# Shaping a minibinder against a Comamonadaceae RNA-binding protein

The target was an RNA-binding protein from Comamonadaceae, possibly a single domain of it. Its binding site combined an exposed strand edge, two loops bearing hydrophobic side chains, and the polar face of a helix.

Target sequence: MTPFFLDGKMLTMQGVFYPTGYIMAMLPDRDSANAVGREMAAHPGGGQVSLVEPAEVISIIGGTVKGTDDGSGMPSAGSEAATVREFVELAQKGHCGMLIEVPDDANLQRAKDVLHAHNFSYAQRYRMLVIEDIT

Starting minibinder, 83 residues: QRYRLAFQPNAEPFEIDDDIVEEMKEELKDLKDFSLDTLRGLIYDVFGYYIKQNGLEGFEDLDDDTKEKKEELLEYVEELDNQ

Co-folded model of the target and the binder:
Amino acid sequence: MTPFFLDGKMLTMQGVFYPTGYIMAMLPDRDSANAVGREMAAHPGGGQVSLVEPAEVISIIGGTVKGTDDGSGMPSAGSEAATVREFVELAQKGHCGMLIEVPDDANLQRAKDVLHAHNFSYAQRYRMLVIEDIT
Amino acid sequence: QRYRLAFQPNAEPFEIDDDIVEEMKEELKDLKDFSLDTLRGLIYDVFGYYIKQNGLEGFEDLDDDTKEKKEELLEYVEELDNQ
Repeated sequence: MTPFFLDGKMLTMQGVFYPTGYIMAMLPDRDSANAVGREMAAHPGGGQVSLVEPAEVISIIGGTVKGTDDGSGMPSAGSEAATVREFVELAQKGHCGMLIEVPDDANLQRAKDVLHAHNFSYAQRYRMLVIEDIT
Repeated sequence: QRYRLAFQPNAEPFEIDDDIVEEMKEELKDLKDFSLDTLRGLIYDVFGYYIKQNGLEGFEDLDDDTKEKKEELLEYVEELDNQ
């Protein structure tokens, strides 16, 4: 697994978390997150996989929507900000994050299968035009 | 499959090249059940962001190559709607 780093390409122009090309998933505990991370990293054709500690979800990812109450970074009650708040809420309950790169459809299906096997709590796939629910 | 319409420009410079056009076509194809007006709106949002990021004043200020890409995407969603 790769250490978590919030790259500038994972932010909107307003500074909100939007990792295009990734799934951001929340797992019920660290053991589940570690298992997902190991299983995803074991496939040689997969993309980067990073564990995001609950504290990192709250401070780093959650920090991207703090200070948007002035309206400059929130053109709507938009999906991107609401999604970040859901990640933070789960992290406050001890759920652990996993940032999974999705380079192709095969890796997408693999990620869905692995996440379901470990009872993920909430997951969103970030695409250029849409945020896609993982169900 | 559930989708939320959420185009958000990245903080890094935004360029519209052939790879972006192909990626947009793939996403638009997955969204074909939405109205033609909705799909056009997403296309206009992308190019509106490009206009803003590059300090342009409007669609009339796009260079010819970029205008061609916009028209290619608009034609594509019209073709999807006709299927």

All structures and changes in binding came from computation, not from experiment. In the starting model, a short binder strand paired with the target's backbone from Leu129 to Asp133. The following binder loop reached toward target Leu11 and Met13, while the binder's first helix lay against target Arg127 through Val130. Each mutant was built on, and compared with, the working design, meaning the best one so far.

## The binder's loop and first helix

The first mutant, A6S+A11M, replaced two loop alanines. Ala6 touched target Ile131 and shared a backbone hydrogen bond with Leu129, while Ala11 paired with target Leu11. Predicted affinity after these substitutions was essentially unchanged. Ser6 bonded to target Glu80 and Tyr18, but Met11 found no lasting partner, so gains and losses may have cancelled.

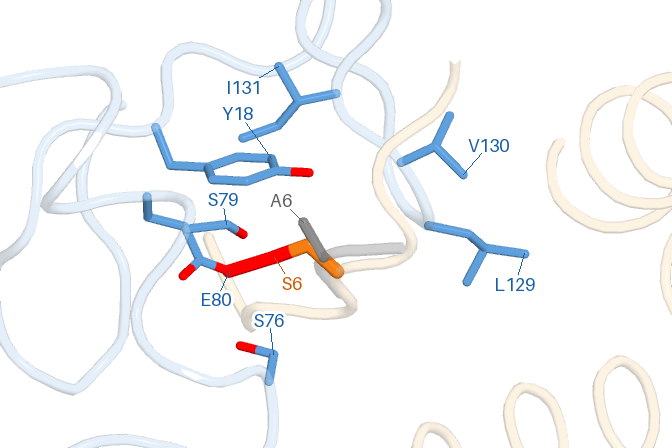
A6S, with the old side chain gray, the new one orange, and target residues including Tyr18, Glu80 and Ile131 blue. Dashes in these pictures mark polar contacts in a single prediction; the text counts only contacts that most of the models share.

Q8L+E26K+E27H altered Gln8, which met target Thr12, Tyr18 and Glu80, and two helix glutamates. Glu26 only grazed target Arg127, whereas Glu27 hydrogen-bonded to the backbone of target Met128 and Leu129. The predicted outcome was a large loss of affinity. No reliable bound arrangement emerged. Removing two acids beside an arginine may have hurt, though no single substitution could be blamed.

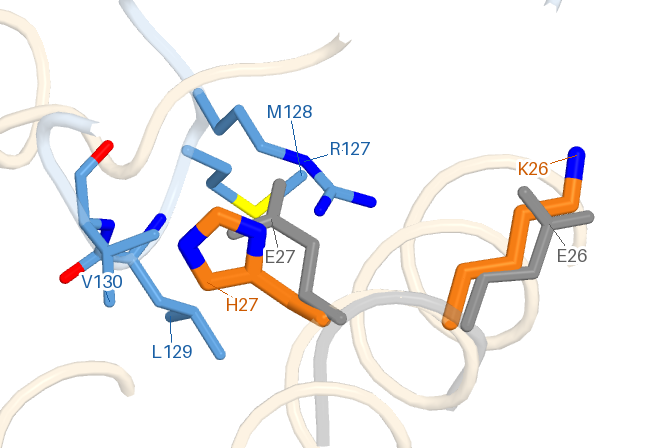
E27H and E26K laid onto the earlier pose, beside target Arg127 through Val130.

L5F+E26D+E27Q changed the same glutamates more conservatively, along with strand residue Leu5, which brushed target Ser79, Leu129 and Val130. When this mutant was modeled, the complex was greatly destabilized, and the binder could not be placed with confidence. Both this mutant and the previous one had lost the carboxylate at position 27, suggesting that the target's backbone favored a charged acceptor there.

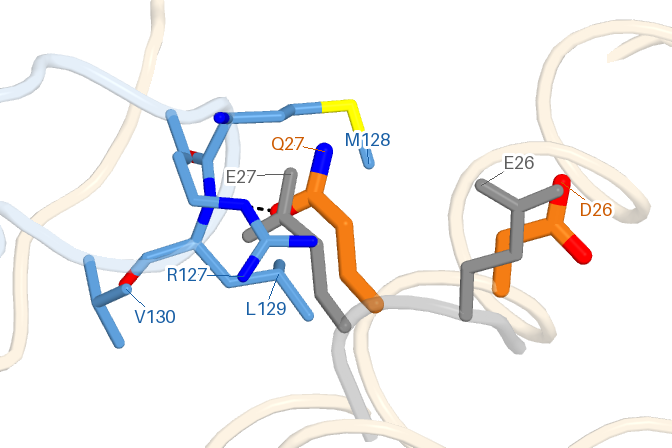
E27Q and E26D near target Arg127, Met128 and Leu129.

P9A+M24K replaced Pro9, which rested on target Met13 and bonded to its backbone, and helix residue Met24, which lay against target Met128. This variant was predicted to bind far less strongly. Its position was uncertain, but a charge on a hydrophobic patch and a more flexible loop were both plausible causes.

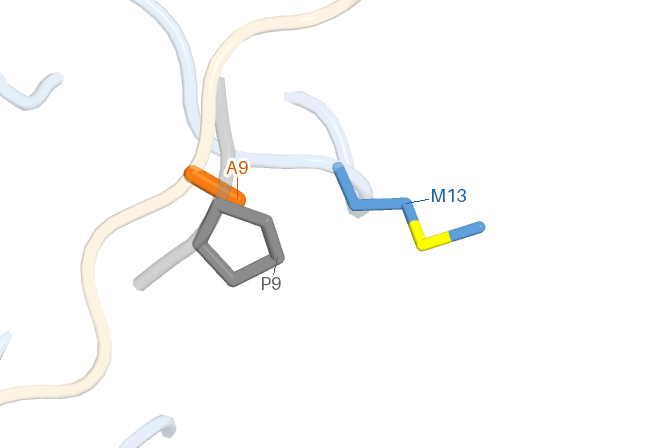
P9A beside target Met13.

F7H+E26D shortened Glu26 again and replaced Phe7, which contacted target Met128 and Leu129. With these substitutions, the computed complex was scarcely different in strength. His7 met target Ser76 and Glu80 instead, perhaps offsetting the lost hydrophobic contacts. The tolerance of E26D here made it a less likely cause of the earlier loss.

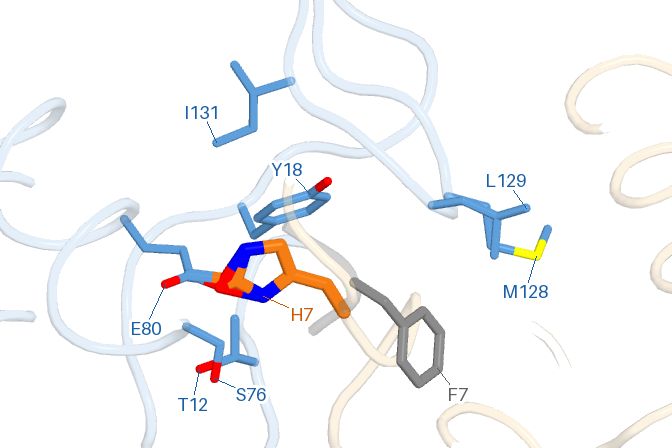
F7H among target Ser76, Glu80, Met128 and Leu129.

## The second helix and the paired strand

V46W enlarged a second-helix valine that hardly reached target Leu129. Predicted affinity stayed about the same. Trp46 settled against that leucine and binder Met24 gained contact with it too, but binder Ala6 left target Ile131 and Phe7 left target Met128. The bulky ring apparently redistributed packing without a net benefit.

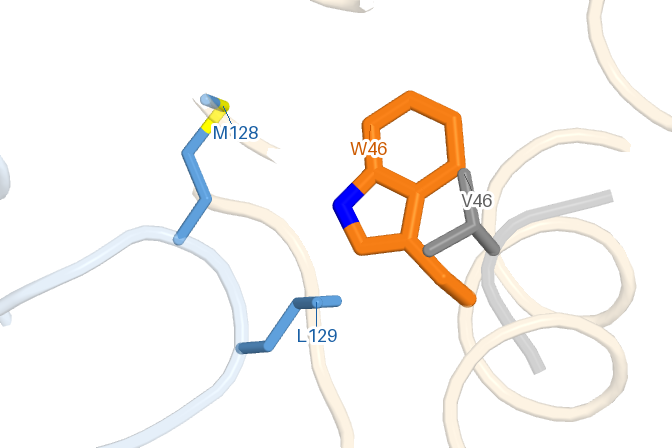
V46W next to target Met128 and Leu129.

R4Q removed a strand arginine that hydrogen-bonded to target Thr83 and Gln124 and formed a salt bridge with Asp133. The prediction was no appreciable change in affinity. Gln4 kept the bond to target Gln124 and the backbone pairing with Ile131, which suggested that the salt bridge was dispensable.

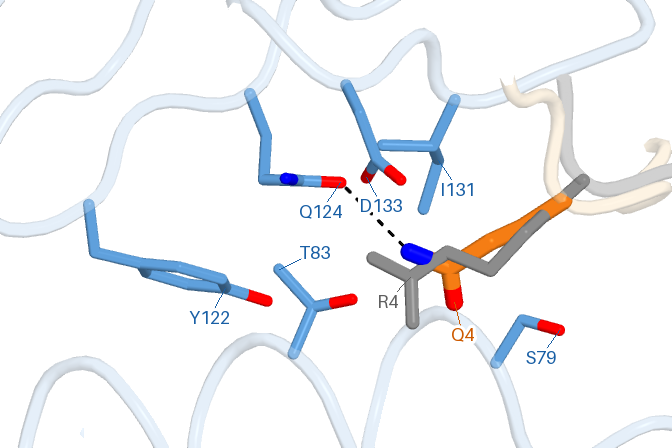
R4Q facing target Thr83, Gln124, Ile131 and Asp133.

Q8R+K52F replaced Gln8, a hydrogen-bond partner of target Glu80, and Lys52, which had no persistent target contact. In the model, the stability of the complex was largely unaffected. Arg8 formed a salt bridge with target Glu80 and Phe52 touched target Met13, so the contacts did not explain the lack of gain. The starting sequence remained the working design.

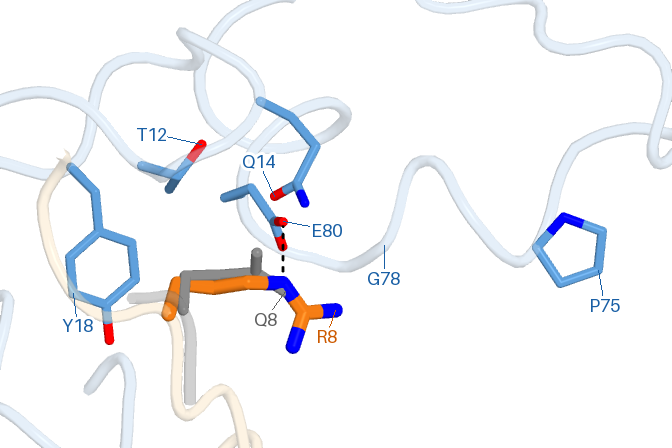
Q8R near target Thr12, Tyr18 and Glu80.

## Between the target's two loops

F7L+E23Y changed two binder residues that leaned on target Met128; Phe7 also bonded to the backbone of target Leu129. The variant was expected to bind less strongly. Tyr23 retained its contact, but Leu7 made only glancing ones, and binder Pro9 and Asn10 lost their hydrogen bonds to the target. The phenyl ring may have helped position the loop, although its effect was not isolated.

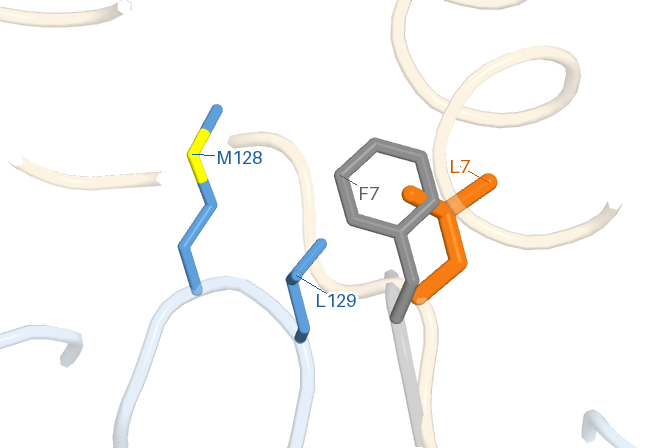
F7L beside target Met128 and Leu129.

N10P replaced a loop asparagine that hydrogen-bonded to the backbone of target Lys9. With proline introduced, the predicted complex was far tighter, and this mutant became the working design. Pro10 itself only skimmed target Leu11 through Met13. Elsewhere, binder Ala6, Glu12 and Phe14 gained contacts with target Tyr18, Gly8 and Met128, respectively, while Gln8 lost its bond to target Glu80. Proline restricts backbone rotation, so it probably held the loop in a shape that suited the site.

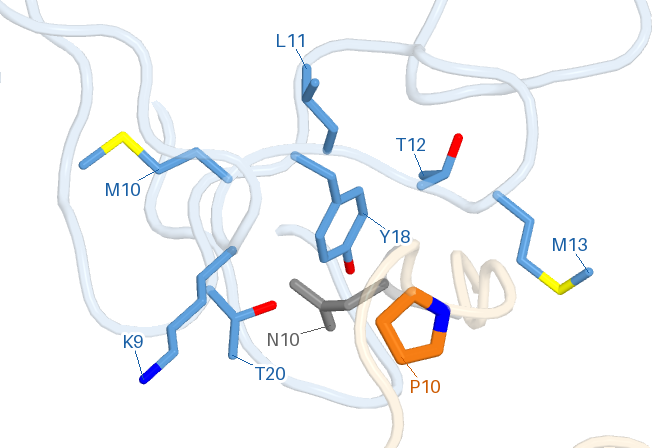
N10P alongside target Lys9 through Met13.

R2M+M24D+E26L replaced Arg2, salt-bridged to target Asp133; Met24, now touching both target Met128 and Leu129; and the peripheral Glu26. Predicted affinity was sharply reduced, and no dependable pose was found. As with M24K, a charge at position 24 accompanied a large loss, hinting that this spot needed a nonpolar side chain, though neither mutant tested it alone.

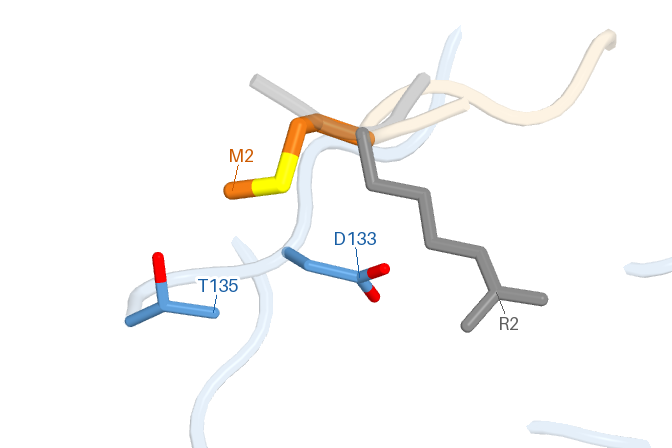
R2M near target Asp133 and Thr135.

F7Y added a hydroxyl to the ring lying against target Met128 and Leu129. The computed outcome was a loss of affinity. Tyr7 still touched both residues, but its backbone bond to Leu129 disappeared, as did the contact between binder Phe14 and target Met128. Accommodating the hydroxyl may have shifted the loop.

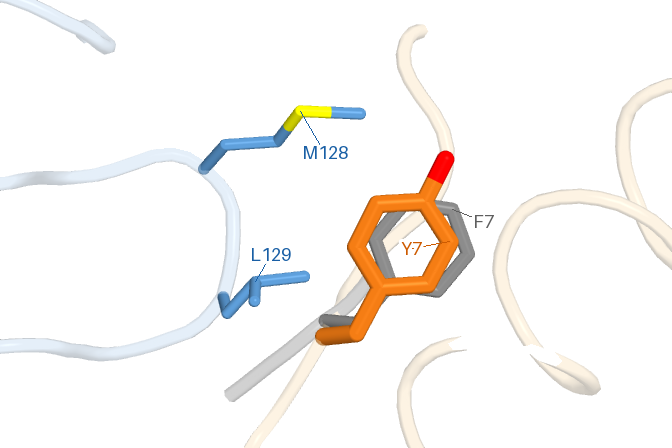
F7Y against target Met128 and Leu129.

Q8M+E27D changed Gln8, by then touching target Thr12 and Glu80, and Glu27, which bonded to the backbone of target Met128 through Val130. When the pair was modeled, the complex was stabilized, and both substitutions were carried forward. Met8 nestled against target Leu11, Thr12 and Tyr18 and made a backbone bond with Met128. Asp27 kept two of the backbone partners and added a salt bridge with target Arg127, although binder Phe7 lost some contacts. Either substitution could have supplied the gain. Unlike the earlier histidine and glutamine, aspartate preserved the negative charge.

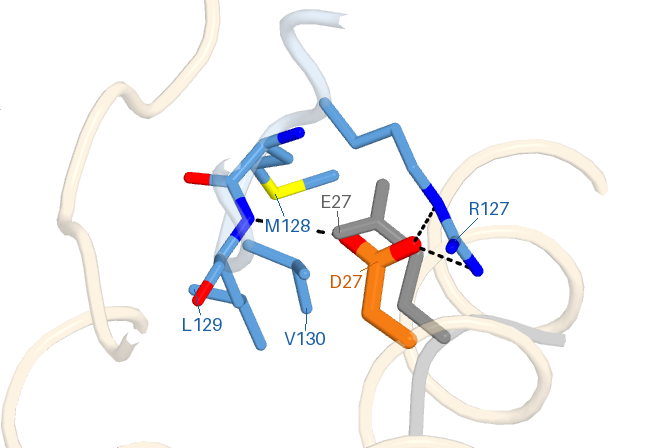
E27D beside target Arg127 through Val130.

## The strand and its surroundings

L5P+V46T+E57K involved three binder residues with little direct role. Leu5 brushed target Ser79 and Leu129, Val46 grazed the same leucine, and Glu57 had no stable partner on the target. The variant was predicted to bind more strongly and became the working design. The new side chains stayed equally peripheral, but binder Arg4 gained contacts with target Ser79 and Ile131, and binder Leu42 reached target Leu129. The benefit seemed indirect, perhaps from proline constraining the strand, but could not be assigned to one substitution.

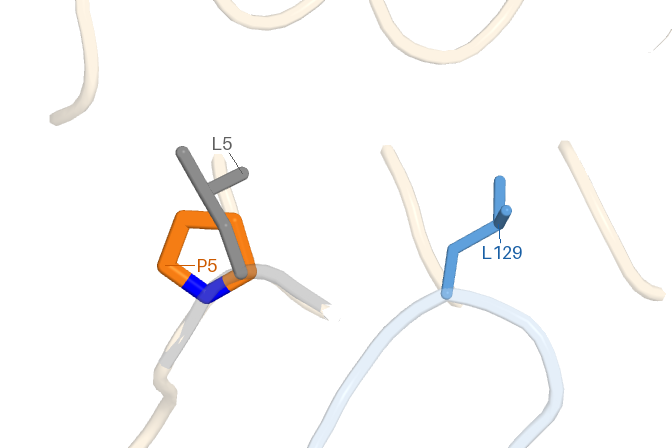
L5P near target Leu129.

F7N+F14K removed two loop rings: Phe7, now resting only on target Leu129, and Phe14, which no longer held a target contact. The modeled complex was about as tight as before. Asn7 touched target Ser76 and hydrogen-bonded to Glu80, while binder Met8 gained target Gln14 and Val16. Like histidine earlier, asparagine seemed to trade hydrophobic contact for polar contact.

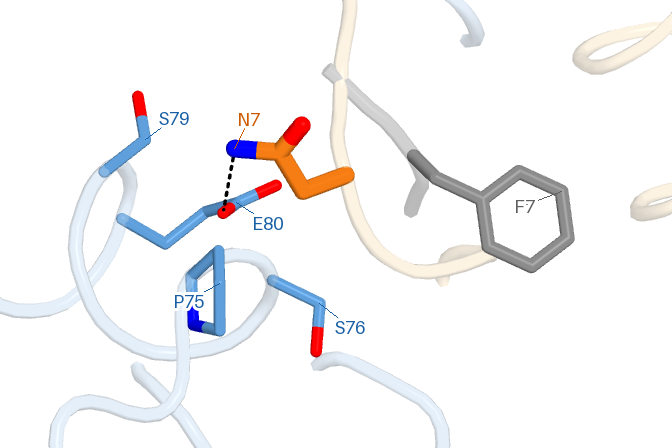
F7N near target Ser76 and Glu80, with the old binder laid onto the new pose.

F7N+E12Q+I20S combined the same replacement of Phe7 with changes at Glu12, then without a steady partner, and Ile20, at the fringe of target Met128. Predicted affinity was again roughly unchanged. Asn7, Gln12 and Ser20 met target Glu80, Gly8 and Met128, respectively, but binder Met8 lost its backbone bond and its contact with target Leu11. These shifts probably balanced, and neither asparagine mutant was kept.

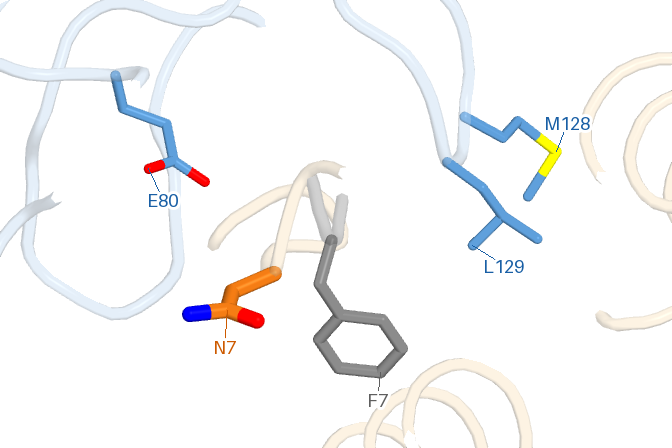
F7N with target Glu80, Met128 and Leu129.

P5Y+A6W+L31G replaced the lightly engaged Pro5; Ala6, tucked against target Tyr18, Val130 and Ile131; and Leu31, which also touched target Val130. A large loss of affinity was predicted. Tyr5 reached target Val130, but Trp6 kept only its backbone bond, Gly31 lost contact, and binder Arg4 gave up its recent gains. Tryptophan was probably too large for the space, and glycine may also have weakened the helix.

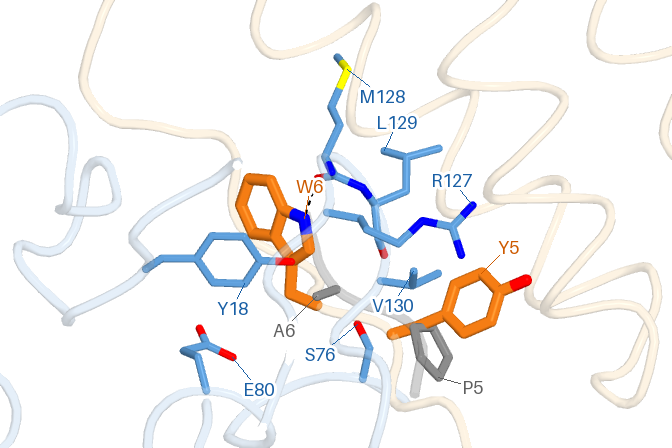
A6W and P5Y among target Tyr18, Glu80, Leu129 and Val130.

## The interface as a whole

The best design carried L5P+Q8M+N10P+E27D+V46T+E57K. It was predicted to bind far more strongly than the start, with a confidently modeled interface.

Final sequence: QRYRPAFMPPAEPFEIDDDIVEEMKEDLKDLKDFSLDTLRGLIYDTFGYYIKQNGLKGFEDLDDDTKEKKEELLEYVEELDNQ

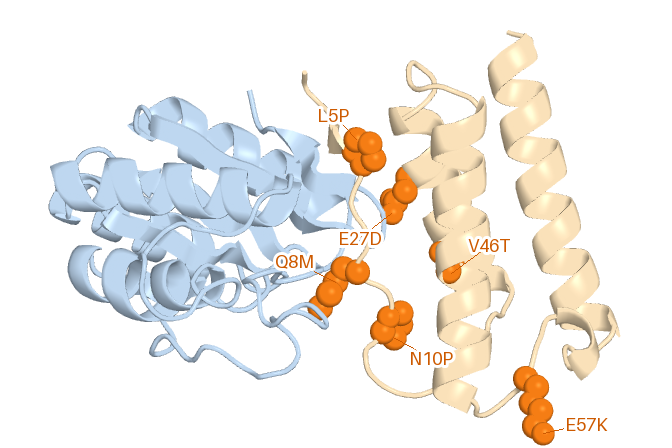
The final complex, with the target pale blue, the binder pale orange and the substituted side chains as orange spheres.

The predictions favored a binder that paired its backbone with target Asp133, Ile131, Leu129 and Met128 through positions 2, 4, 6 and 8. Position 4 accepted arginine or glutamine, both able to bond to target Gln124, and position 6 suited a small side chain. Proline at 10 gave the clearest single gain, apparently by shaping the loop. Methionine at 8 and proline at 5 belonged to favorable combinations. Position 7 accepted phenylalanine, or histidine or asparagine facing target Glu80, whereas mutants with leucine or tyrosine there fared worse.

On the helices, the models favored an acid at 27 to meet the target's loop backbone, with Asp27 and Asp30 both pairing with target Arg127. Binder Met24, Leu28, Leu31 and Leu42 provided nonpolar cover for target Met128 through Val130, and binder Tyr49 covered target Met13. The changes to avoid, each inferred from combined substitutions, were a charge at 24, loss of the acid at 27, and bulk at 5 and 6 together with glycine at 31. Extra contacts alone often left predicted affinity where it was.